User: Which surface of the target does this antibody Fv cover? The target is a STAS/SEC14 domain-containing protein from Hymenobacter.

Target: MPIALLSTSEVLDLYHDEENDWLYLDWKGALELANVQEDCQHILTYIGRLGTKKALNDNSHITKISWELVKWVADVYLPATARAGMACVAWVHSQALECRSDVELLLPVADSRPPLLSMFDDVAAAYAWLRSVRLPAAPARR

Starting Fv: VH: QVQLVQSGAELKKPGSSVKVSCKASGYAIELYGTNWVKQAPGQGLEWIGRIFALLGLAHYNQDFKDKATLTVDKSTNTAYMELSSLRSEDTAVYYCARNEHRYLDDWGQGTLVTVSS VL: DIQMTQSPSTLSASVGDRVTITCKASENINNFLSWYQQKPGKAPKLLIYGASSLQTGVPSRFSGSGSGTDFTLTISSLQPDDFATYYCGQFNSRVVTFGQGTKVEVK

This is the structural model for those sequences.
């Protein structure tokens, strides 16, 4: 299974799953807004450069996350991923209950807007679902 | 082919402002960081700041927070740096440079700004 | 801010020489150090990123090493095209800083 490491930081290991043609995001530790924003810039660059339309967002190793960060992800980052070409995200929850609760509260919403987001308790379920998703005809880039 | 083309040299009087452009080709400018670097005559490189337009993020060297303003016009694929309240010490070549990750991988040709009375 | 100190400031060398330039960071920057080459009247050009990764199109005589605070750029056999000024730059935080530069000139 060819998974290529694209970049690494204190809080993120970013991979391209070449067989499935998606990004795998392995977040870890206690996340702070500034560190996450920096890695998000690189993720957006890779989405645009690689043209990948799917991502597996693995939060299972996150130990702490703030309300401010989750709100920024919901309001700013996720819409930006769609503008960069992301169609579909499988989101694996943190095992930390506080982190999980904030994500569920802030992302509860009407799912008609890209990217299509689905949430899972473990990577295996997320992986299986993400492989199964049939994407509609690719929207024209703007 | 990745390319950054900057606007031409400027001759300015003290107290005025200047807006330098940096037009990107071969990539969508809002998906990369665009950095600005100052090089005074005979001197080294000094980072001014960076903008990542898709996320609305701009970061500045503390020394330039009241001097430089960075913007991006995605419809023309062009980044801009405006320098205000020009003084003689602002005389320099100014470069734009993009970052793919934590390094400046492509640079514009530079814009000479000369401030003299 | 993280300060970057290069040595030497100026280096006289002949074609064929092995050239070594060092760069020291005032605090740990992991491997987020790059090396740039600049010739008079031209923009800087990226040579090495991530302390040791060679940028596409850069000759293999250039190599980088180090991590943490101490970094080295090596030119294994200096060529006429290599007479230039070299800068290290760190990008460990949202602020970028450069060394003061090392001019490599003809002996």
């Amino acid at each position: 299974m060819p998974i290529a490491l694209l970049s690494t930081s204190e809080v993120l290991d970013l991979y391209h799953d070449e067989e499935n043609d998606w990004l795998y995001l392995d977040w870890k530790g206690a996340l702070e807004l500034a560190n996450v924003q920096e890695d998000c810039q690189h993720i957006l660059t890779y989405i645009g450069r690689l043209g990948t339309k799917k991502a597996l967002n693995d939060n299972s190793h996150i130990t702490k996350i703030s309300w401010e960060l989750v709100k920024w992800v919901a309001d700013v980052y996720l819409p930006a991923t769609a503008r960069a070409g992301m169609a579909c995200v499988a989101w694996v929850h943190s095992q930390a209950l506080e982190c999980r609760s904030d994500v569920e509260l802030l992302l509860p919403v009407a799912d008609s807007r890209p990217p299509l987001l689905s949430m899972f308790d473990d990577v295996a379920a997320a992986y299986a679902w993400l492989r199964s998703v049939r994407l509609p005809a690719a929207p024209a880039r703007r | 082919q990745v390319q950054l083309v900057q606007s031409g040299a400027e001759l300015k009087k003290p107290g005025s402002s200047v807006k330098v452009s940096c037009k990107a080709s071969g990539y969508a400018i809002e998906l990369y960081g665009t950095n600005w670097v100052k090089q005074a005559p005979g001197q080294g490189l000094e980072w001014i700041g960076r903008i990542f337009a898709l996320l609305g993020l701009a970061h500045y060297n503390q020394d330039f927070k009241d001097k430089a303003t960075l913007t991006v016009d995605k419809s023309t694929n062009t980044a801009y740096m405006e320098l205000s309240s020009l003084r003689s010490e602002d005389t320099a070549v100014y470069y734009c440079a993009r970052n793919e990750h934590r390094y400046l991988d492509d640079w514009g040709q530079g814009t000479l700004v000369t401030v003299s009375s | 801010d993280i300060q970057m100190t290069q040595s030497p400031s100026t280096l006289s060398a002949s074609v064929g020489d092995r050239v070594t330039i060092t760069c020291k960071a005032s605090e740990n920057i992991n491997n987020f150090l790059s090396w740039y080459q600049q010739k008079p009247g031209k923009a800087p050009k990226l040579l090495i990123y991530g302390a040791s990764s060679l940028q596409t199109g850069v000759p293999s005589r250039f190599s980088g090493s180090g991590s943490g605070t101490d970094f080295t750029l090596t030119i294994s056999s200096l060529q006429p095209d290599d007479f230039a000024t070299y800068y290290c730059g760190q990008f460990n935080s949202r602020v970028v800083t450069f060394g003061q530069g090392t001019k490599v000139e003809v002996k």

Advisor: It covers a mostly helical face, lying along the target helix from A34 to R49 and reaching helical residues between W72 and A84. The structures here are computed rather than measured, so every effect on binding is a prediction too. Numbering is sequential along each chain. Binder residues carry the label heavy or light, and all others belong to the target. Each mutant is built on the best design so far, the template.

User: I'm curious whether light N30K leaves the target bound more firmly than the starting design does.

Advisor: Yes, it is predicted to bind more firmly. The asparagine in CDR-L1 has no steady contact, whereas lysine lies against E10, in a target loop, and forms a salt bridge with it. Its length and positive charge probably suit that acidic spot. Heavy H101 also gains a hydrogen bond to H42. This mutant becomes the template.

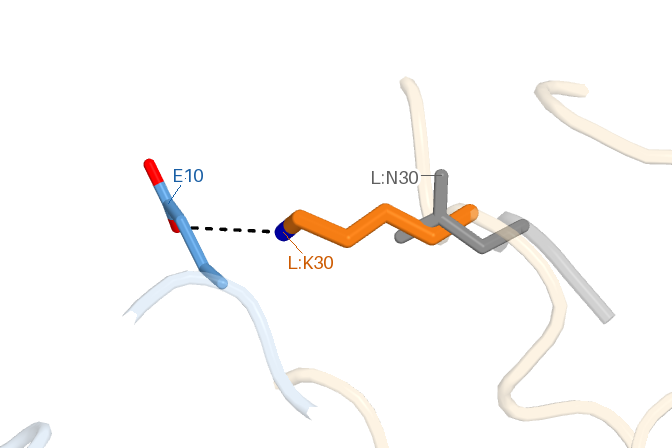
Light N30K is shown with target E10, with the old side chain gray, the new one orange and the target blue. In every panel, a dashed line is a polar contact in that particular model; the text follows the consensus of the predictions, so the two can differ.

User: How does heavy R50P change affinity for the target?

Advisor: It probably lowers it sharply. The arginine in CDR-H2 forms a salt bridge with E38, and the mutant has no reliable modelled placement to compare. Proline removes the charge, but it also restricts the backbone and may distort the base of the loop. The template stays.

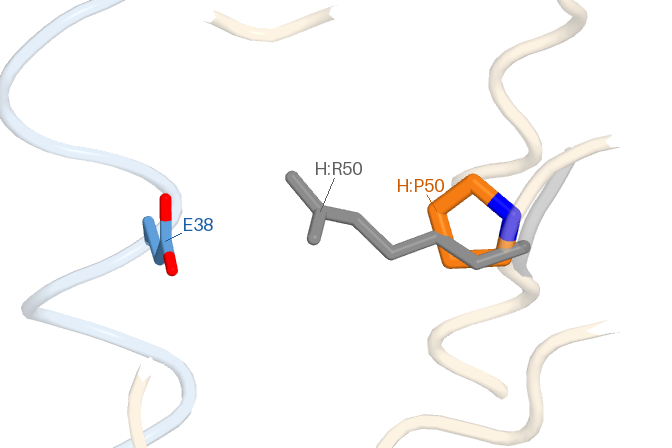
Heavy R50P is shown with target E38.

User: Tell me whether light R94F leaves binding better or worse than the template's.

Advisor: Far worse, by prediction, so it is dropped. The CDR-L3 arginine rests against A34 and hydrogen-bonds to Q37. Phenylalanine keeps the A34 contact, but its ring cannot supply that bond. Heavy L55 gains contact with C40, while the heavy R50 bridge to E38 and the heavy H101 bond to H42 disappear. This edge seems to prefer a flexible, polar side chain.

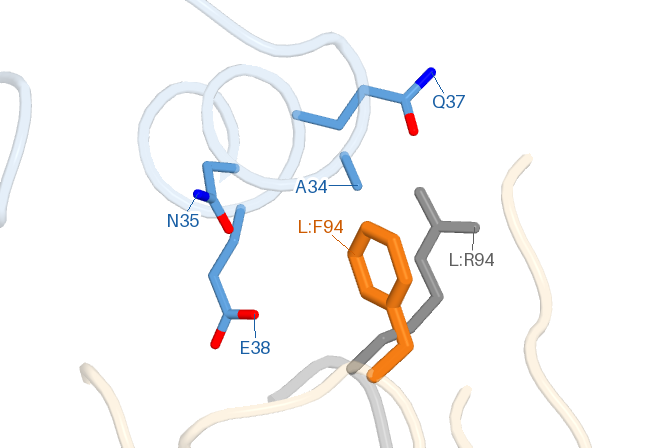
Light R94F is shown with target A34, N35, Q37 and E38.

User: I'm deciding whether to order heavy R102Y. Does it bind better or worse than the template?

Advisor: Worse; predicted binding drops. The CDR-H3 arginine forms a salt bridge with D39. Tyrosine hydrogen-bonds to D39 instead and leans on E38 and H42. Heavy L55 picks up C40, but heavy H101 loses its bond to H42. A bulky neutral ring may fit this acidic patch poorly despite the added contacts, and arginine stays.

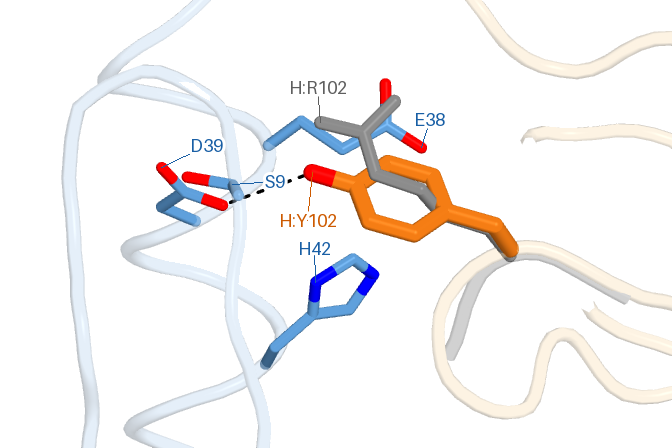
Heavy R102Y is shown with target S9, E38, D39 and H42.

User: Does heavy L31Y weaken the interaction?

Advisor: Yes, the modelled interaction weakens greatly. This CDR-H1 leucine sits against G48 and A84 while its backbone hydrogen-bonds to Q41 and T45. Tyrosine keeps all but the Q41 bond, and the heavy H101 bond to H42 also goes. The larger ring may stop the loop from settling closely over those small residues. The template keeps leucine.

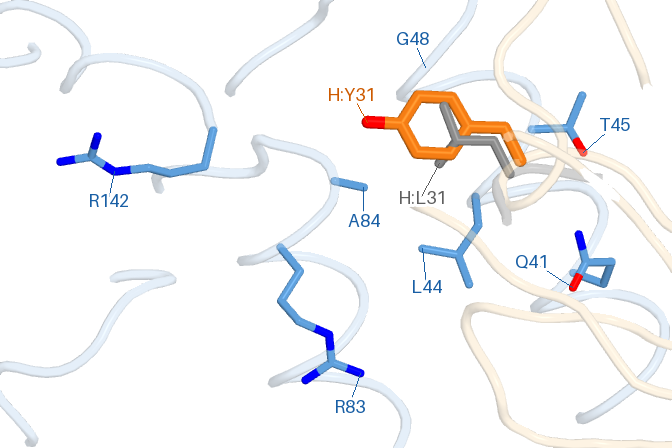
Heavy L31Y is shown with target Q41, T45, G48, A84 and their neighbours.

User: Is heavy F52D likely to make the binder stickier toward the target?

Advisor: No, it is expected to be far less sticky and is set aside. The CDR-H2 phenylalanine lies against Q41. The mutant yields no trustworthy bound arrangement, so I can only infer that losing the ring and putting a negative charge near E38 are unfavorable.

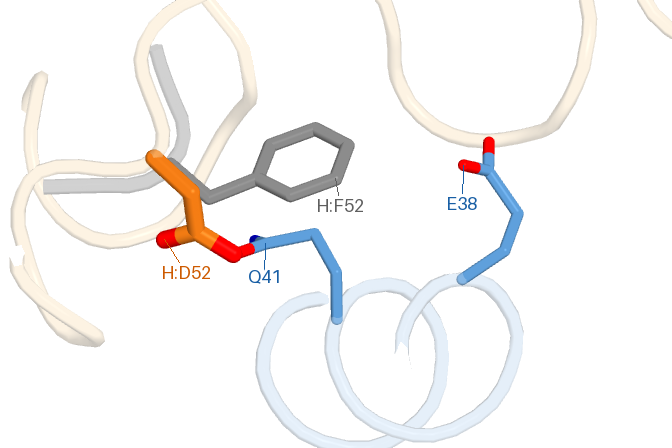
Heavy F52D is laid onto the earlier design's pose, with target E38 and Q41.

User: I'd like to know whether heavy F52Y holds the target more firmly than the template does.

Advisor: Yes, more firmly in the prediction. Tyrosine preserves the ring's contact with Q41, adds contact with E38 and hydrogen-bonds to it. Offering that carboxylate a hydroxyl apparently outweighs the loss of the heavy H101 bond to H42. The template now carries heavy F52Y alongside light N30K.

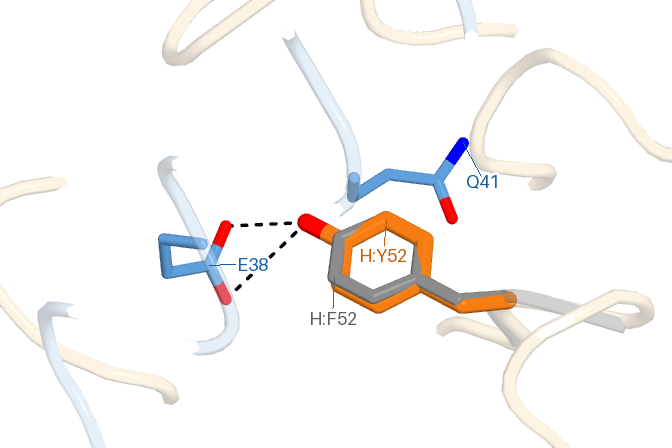
Heavy F52Y is shown with target E38 and Q41.

User: How does light V95P change affinity?

Advisor: Predicted affinity is about unchanged. Neither valine nor proline at this CDR-L3 position touches the target consistently. Neighbouring light R94 loses its contacts with A34 and Q37 at no evident cost, which suggests that the lost Q37 bond alone doesn't explain light R94F. Valine stays.

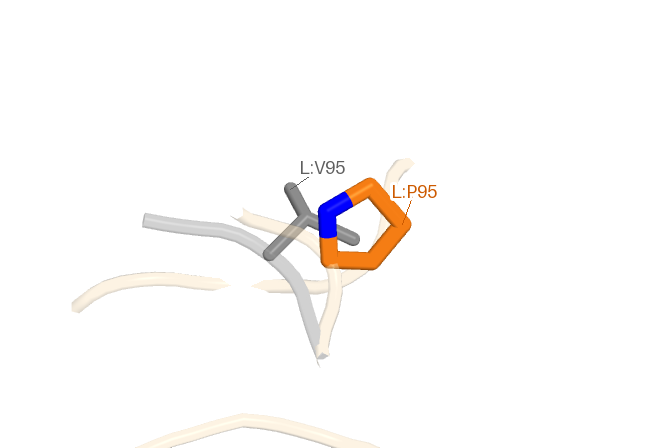
Light V95P is shown with no target residue close enough to draw.

User: Tell me whether heavy N99Q, heavy H101G and light F32Y together leave binding better or worse.

Advisor: Better, as modelled. In CDR-H3, heavy N99 has no lasting contact, and glutamine only grazes E38. Heavy H101 rests on H42, whereas glycine bonds to it through the backbone, and heavy E100 gains a hydrogen bond to H42 too. Removing the side chain may let the loop approach more closely. In CDR-L1, light F32 has no steady contact, but tyrosine hydrogen-bonds to the E10 backbone. All three enter the template, though this mutant cannot apportion the credit.

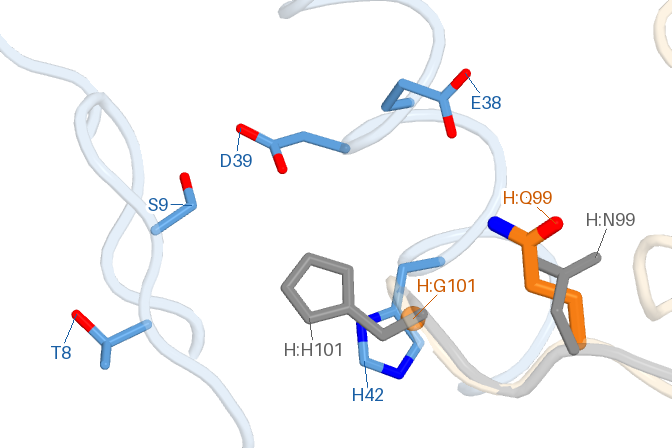
Heavy H101G and N99Q are shown with target T8, S9, E38, D39 and H42.

User: I'm considering ordering heavy L31T, L55I and H59R together. Is that better or worse than the template?

Advisor: Far worse; expected binding drops steeply. Heavy T31 keeps the backbone bonds but loses leucine's contacts with G48 and A84. In CDR-H2, heavy L55 nestles among Q41, L44, W72 and Y77, while isoleucine reaches only W72. Heavy Y32 also loses a hydrogen bond to R49. Heavy R59 bonds to Q37 and forms a salt bridge with E38, which histidine only brushes. Lost nonpolar packing probably outweighs those polar gains, though no mutation is isolated. None is kept.

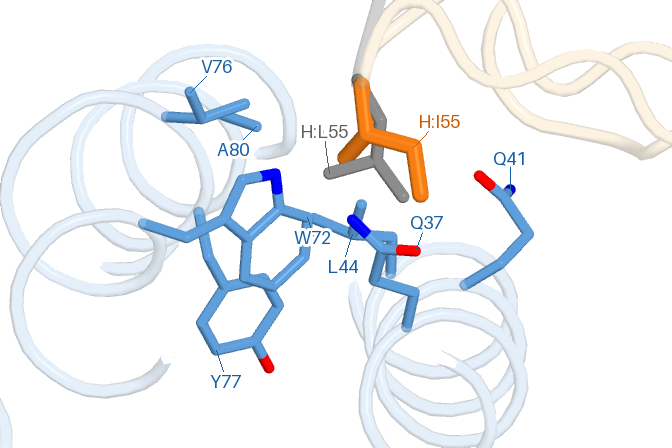
Heavy L55I is shown with target Q41, L44, W72, Y77 and their neighbours.

User: Does heavy R102K weaken the interaction?

Advisor: No, the computed interaction is essentially unaffected. Arginine touches E38 and pairs with D39, while lysine holds no steady contact. The bonds from heavy G101 to H42 and light Y32 to E10 also vanish, so the contacts don't explain the result. Given the drop with tyrosine, a flexible positive side chain near these acids may be enough. The template keeps arginine.

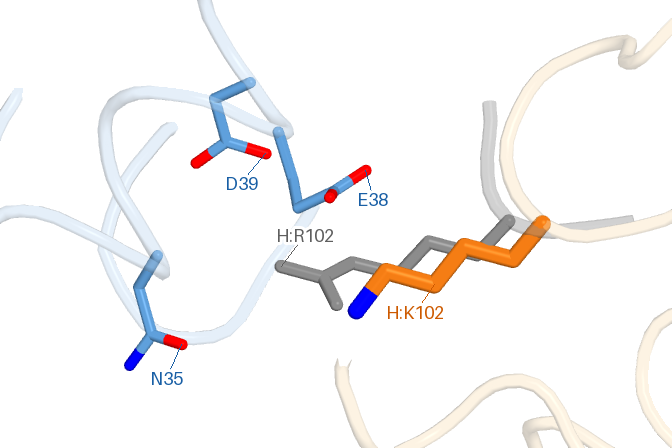
Heavy R102K is shown with target N35, E38 and D39.

User: Is heavy R50Q likely to make the binder stickier?

Advisor: No, it is predicted to bind about the same, and the template stands. The salt bridge to E38 gives way to a glancing touch. That bridge therefore looks dispensable here, perhaps because heavy Y52 also engages E38. The large loss with heavy R50P may owe more to proline's backbone constraints than to charge.

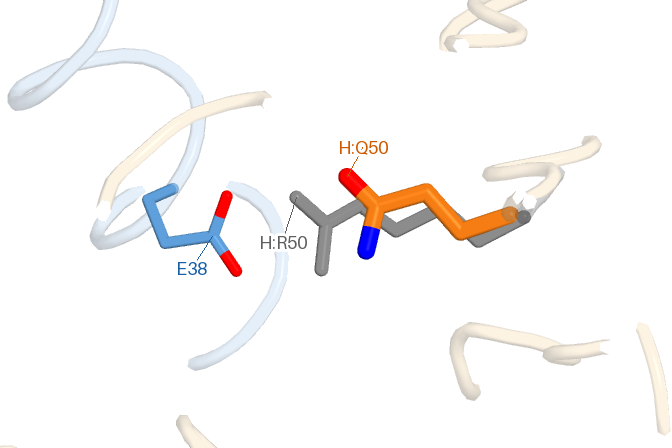
Heavy R50Q is shown with target E38.

User: I'm curious whether heavy Y52N, heavy H59R and light K30H leave the target bound more firmly.

Advisor: No, much less firmly, by prediction. Heavy N52 merely skims Q41, giving up tyrosine's packing and its bond to E38, and light H30 loses lysine's hold on E10. Heavy R59 again turns a faint contact into bonds with Q37 and E38. The binder shifts, gaining contacts with T8, E38 and H42 while heavy L31 loses both backbone bonds and its G48 contact. Losing the ring and the lysine plausibly hurts, but their shares are unknown. The set is dropped.

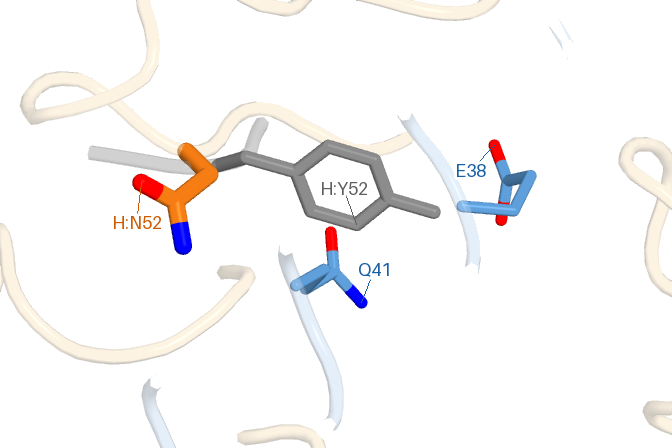
Heavy Y52N is shown with target E38 and Q41.

User: How do heavy Y32R, L54F and L55I together change affinity?

Advisor: They lower predicted affinity greatly. Heavy Y32, in CDR-H1, rests on T45 and bonds to R49, whereas arginine hardly engages and brings like charges together. Heavy L54, in CDR-H2, contacts L44 and A84 with a backbone bond to R83, but phenylalanine lies on A80 and R83 instead. Heavy I55 loses L44 and Y77. The binder moves, gaining contacts with T8 and H42 but loosening heavy L31 and heavy E100. Poorer fit around L44 is one possible cause among several, and the template stays.

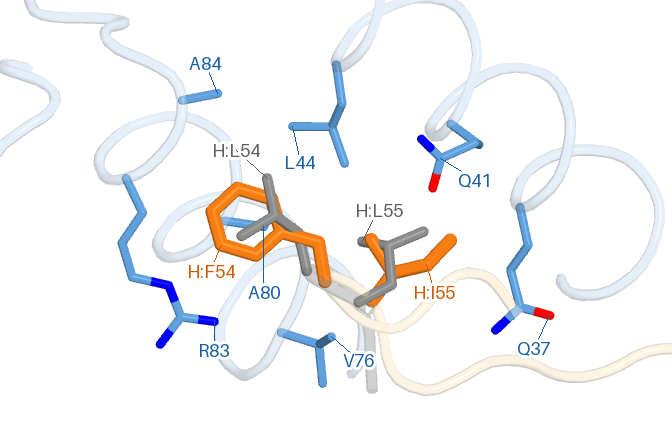
Heavy L55I and L54F are shown with target Q41, L44, A80, R83, A84 and their neighbours.

User: Tell me whether reverting with light Y32F leaves binding better or worse.

Advisor: Neither; modelled binding looks about equal. Removing the hydroxyl removes the bond to the E10 backbone and leaves no steady contact. The earlier three-mutation gain thus probably comes mainly from heavy N99Q, heavy H101G or both. Tyrosine remains in the template.

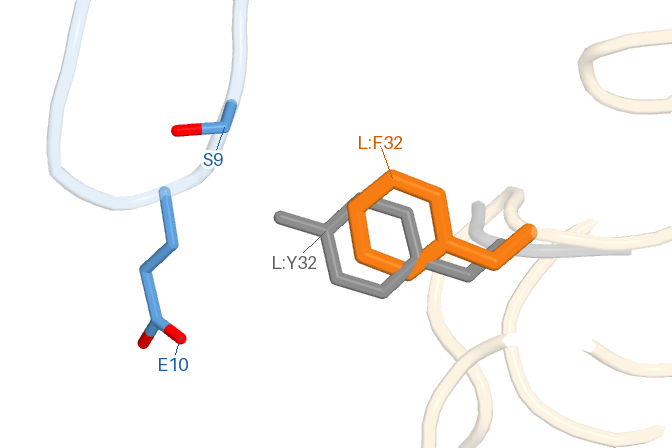
Light Y32F is shown with target S9 and E10.

User: I'm weighing an order for heavy L57F, E100K and R102K together. Does that bind better or worse?

Advisor: Much worse; predicted binding falls, so none is carried forward. Heavy F57, in CDR-H2, touches Q37 as leucine does. Heavy K100 loses glutamate's bond to H42 and salt bridge to R49, and heavy K102 trades E38 and D39 for H42. The binder repositions, and heavy L31 loses T45, G48 and A84, although new contacts include a bridge from heavy E30 to R83. Since heavy R102K alone is tolerated, I suspect the charge reversal beside R49, without excluding heavy L57F.

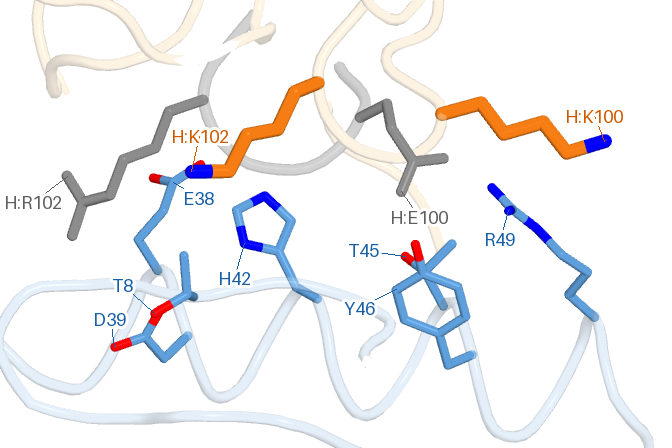
Heavy E100K and R102K are shown with target E38, D39, H42, R49 and their neighbours.

User: Does light K30R weaken the interaction?

Advisor: No, it is expected to be essentially unaffected. Arginine lies against E10 and forms a salt bridge just as lysine does, suggesting that either long, positive side chain serves. Lysine stays.

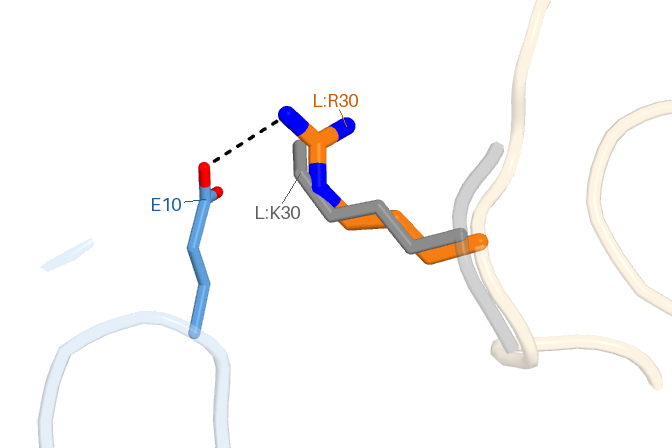
Light K30R is shown with target E10.

User: Which design comes out best overall?

Advisor: It is the template carrying heavy F52Y, N99Q and H101G with light N30K and F32Y. It is predicted to bind far better than the start, and its interface is modelled with confidence.

Final Fv: VH: QVQLVQSGAELKKPGSSVKVSCKASGYAIELYGTNWVKQAPGQGLEWIGRIYALLGLAHYNQDFKDKATLTVDKSTNTAYMELSSLRSEDTAVYYCARQEGRYLDDWGQGTLVTVSS VL: DIQMTQSPSTLSASVGDRVTITCKASENIKNYLSWYQQKPGKAPKLLIYGASSLQTGVPSRFSGSGSGTDFTLTISSLQPDDFATYYCGQFNSRVVTFGQGTKVEVK

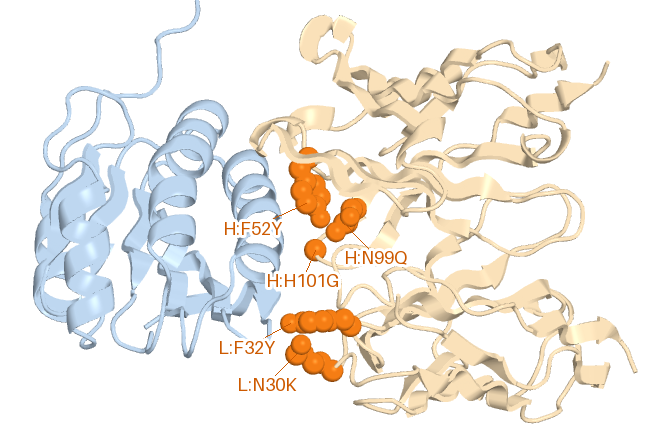
The whole final complex is shown with the target pale blue, the binder pale orange and the side chains that differ from the start as orange spheres.

User: What does this target want from a binder?

Advisor: The predictions favor leucines at heavy 31, 54 and 55 against the patch formed by L44, G48, W72, Y77 and A84, though the evidence for the last two comes from combined mutations. They favor tyrosine at heavy 52 to meet both Q41 and E38, and heavy Q99 with heavy G101, whose backbone reaches H42.

Around that core, they favor complementary charges: lysine or arginine at light 30 for E10 and at heavy 102 near D39, and probably glutamate at heavy 100 for R49. Heavy 50 accepts arginine or glutamine, and light 32 accepts tyrosine or phenylalanine.

They argue against proline at heavy 50, aspartate at heavy 52, tyrosine at heavy 31 or 102, and phenylalanine at light 94. Less directly, they also disfavor asparagine at heavy 52, isoleucine at heavy 55 and positive charges facing target R49.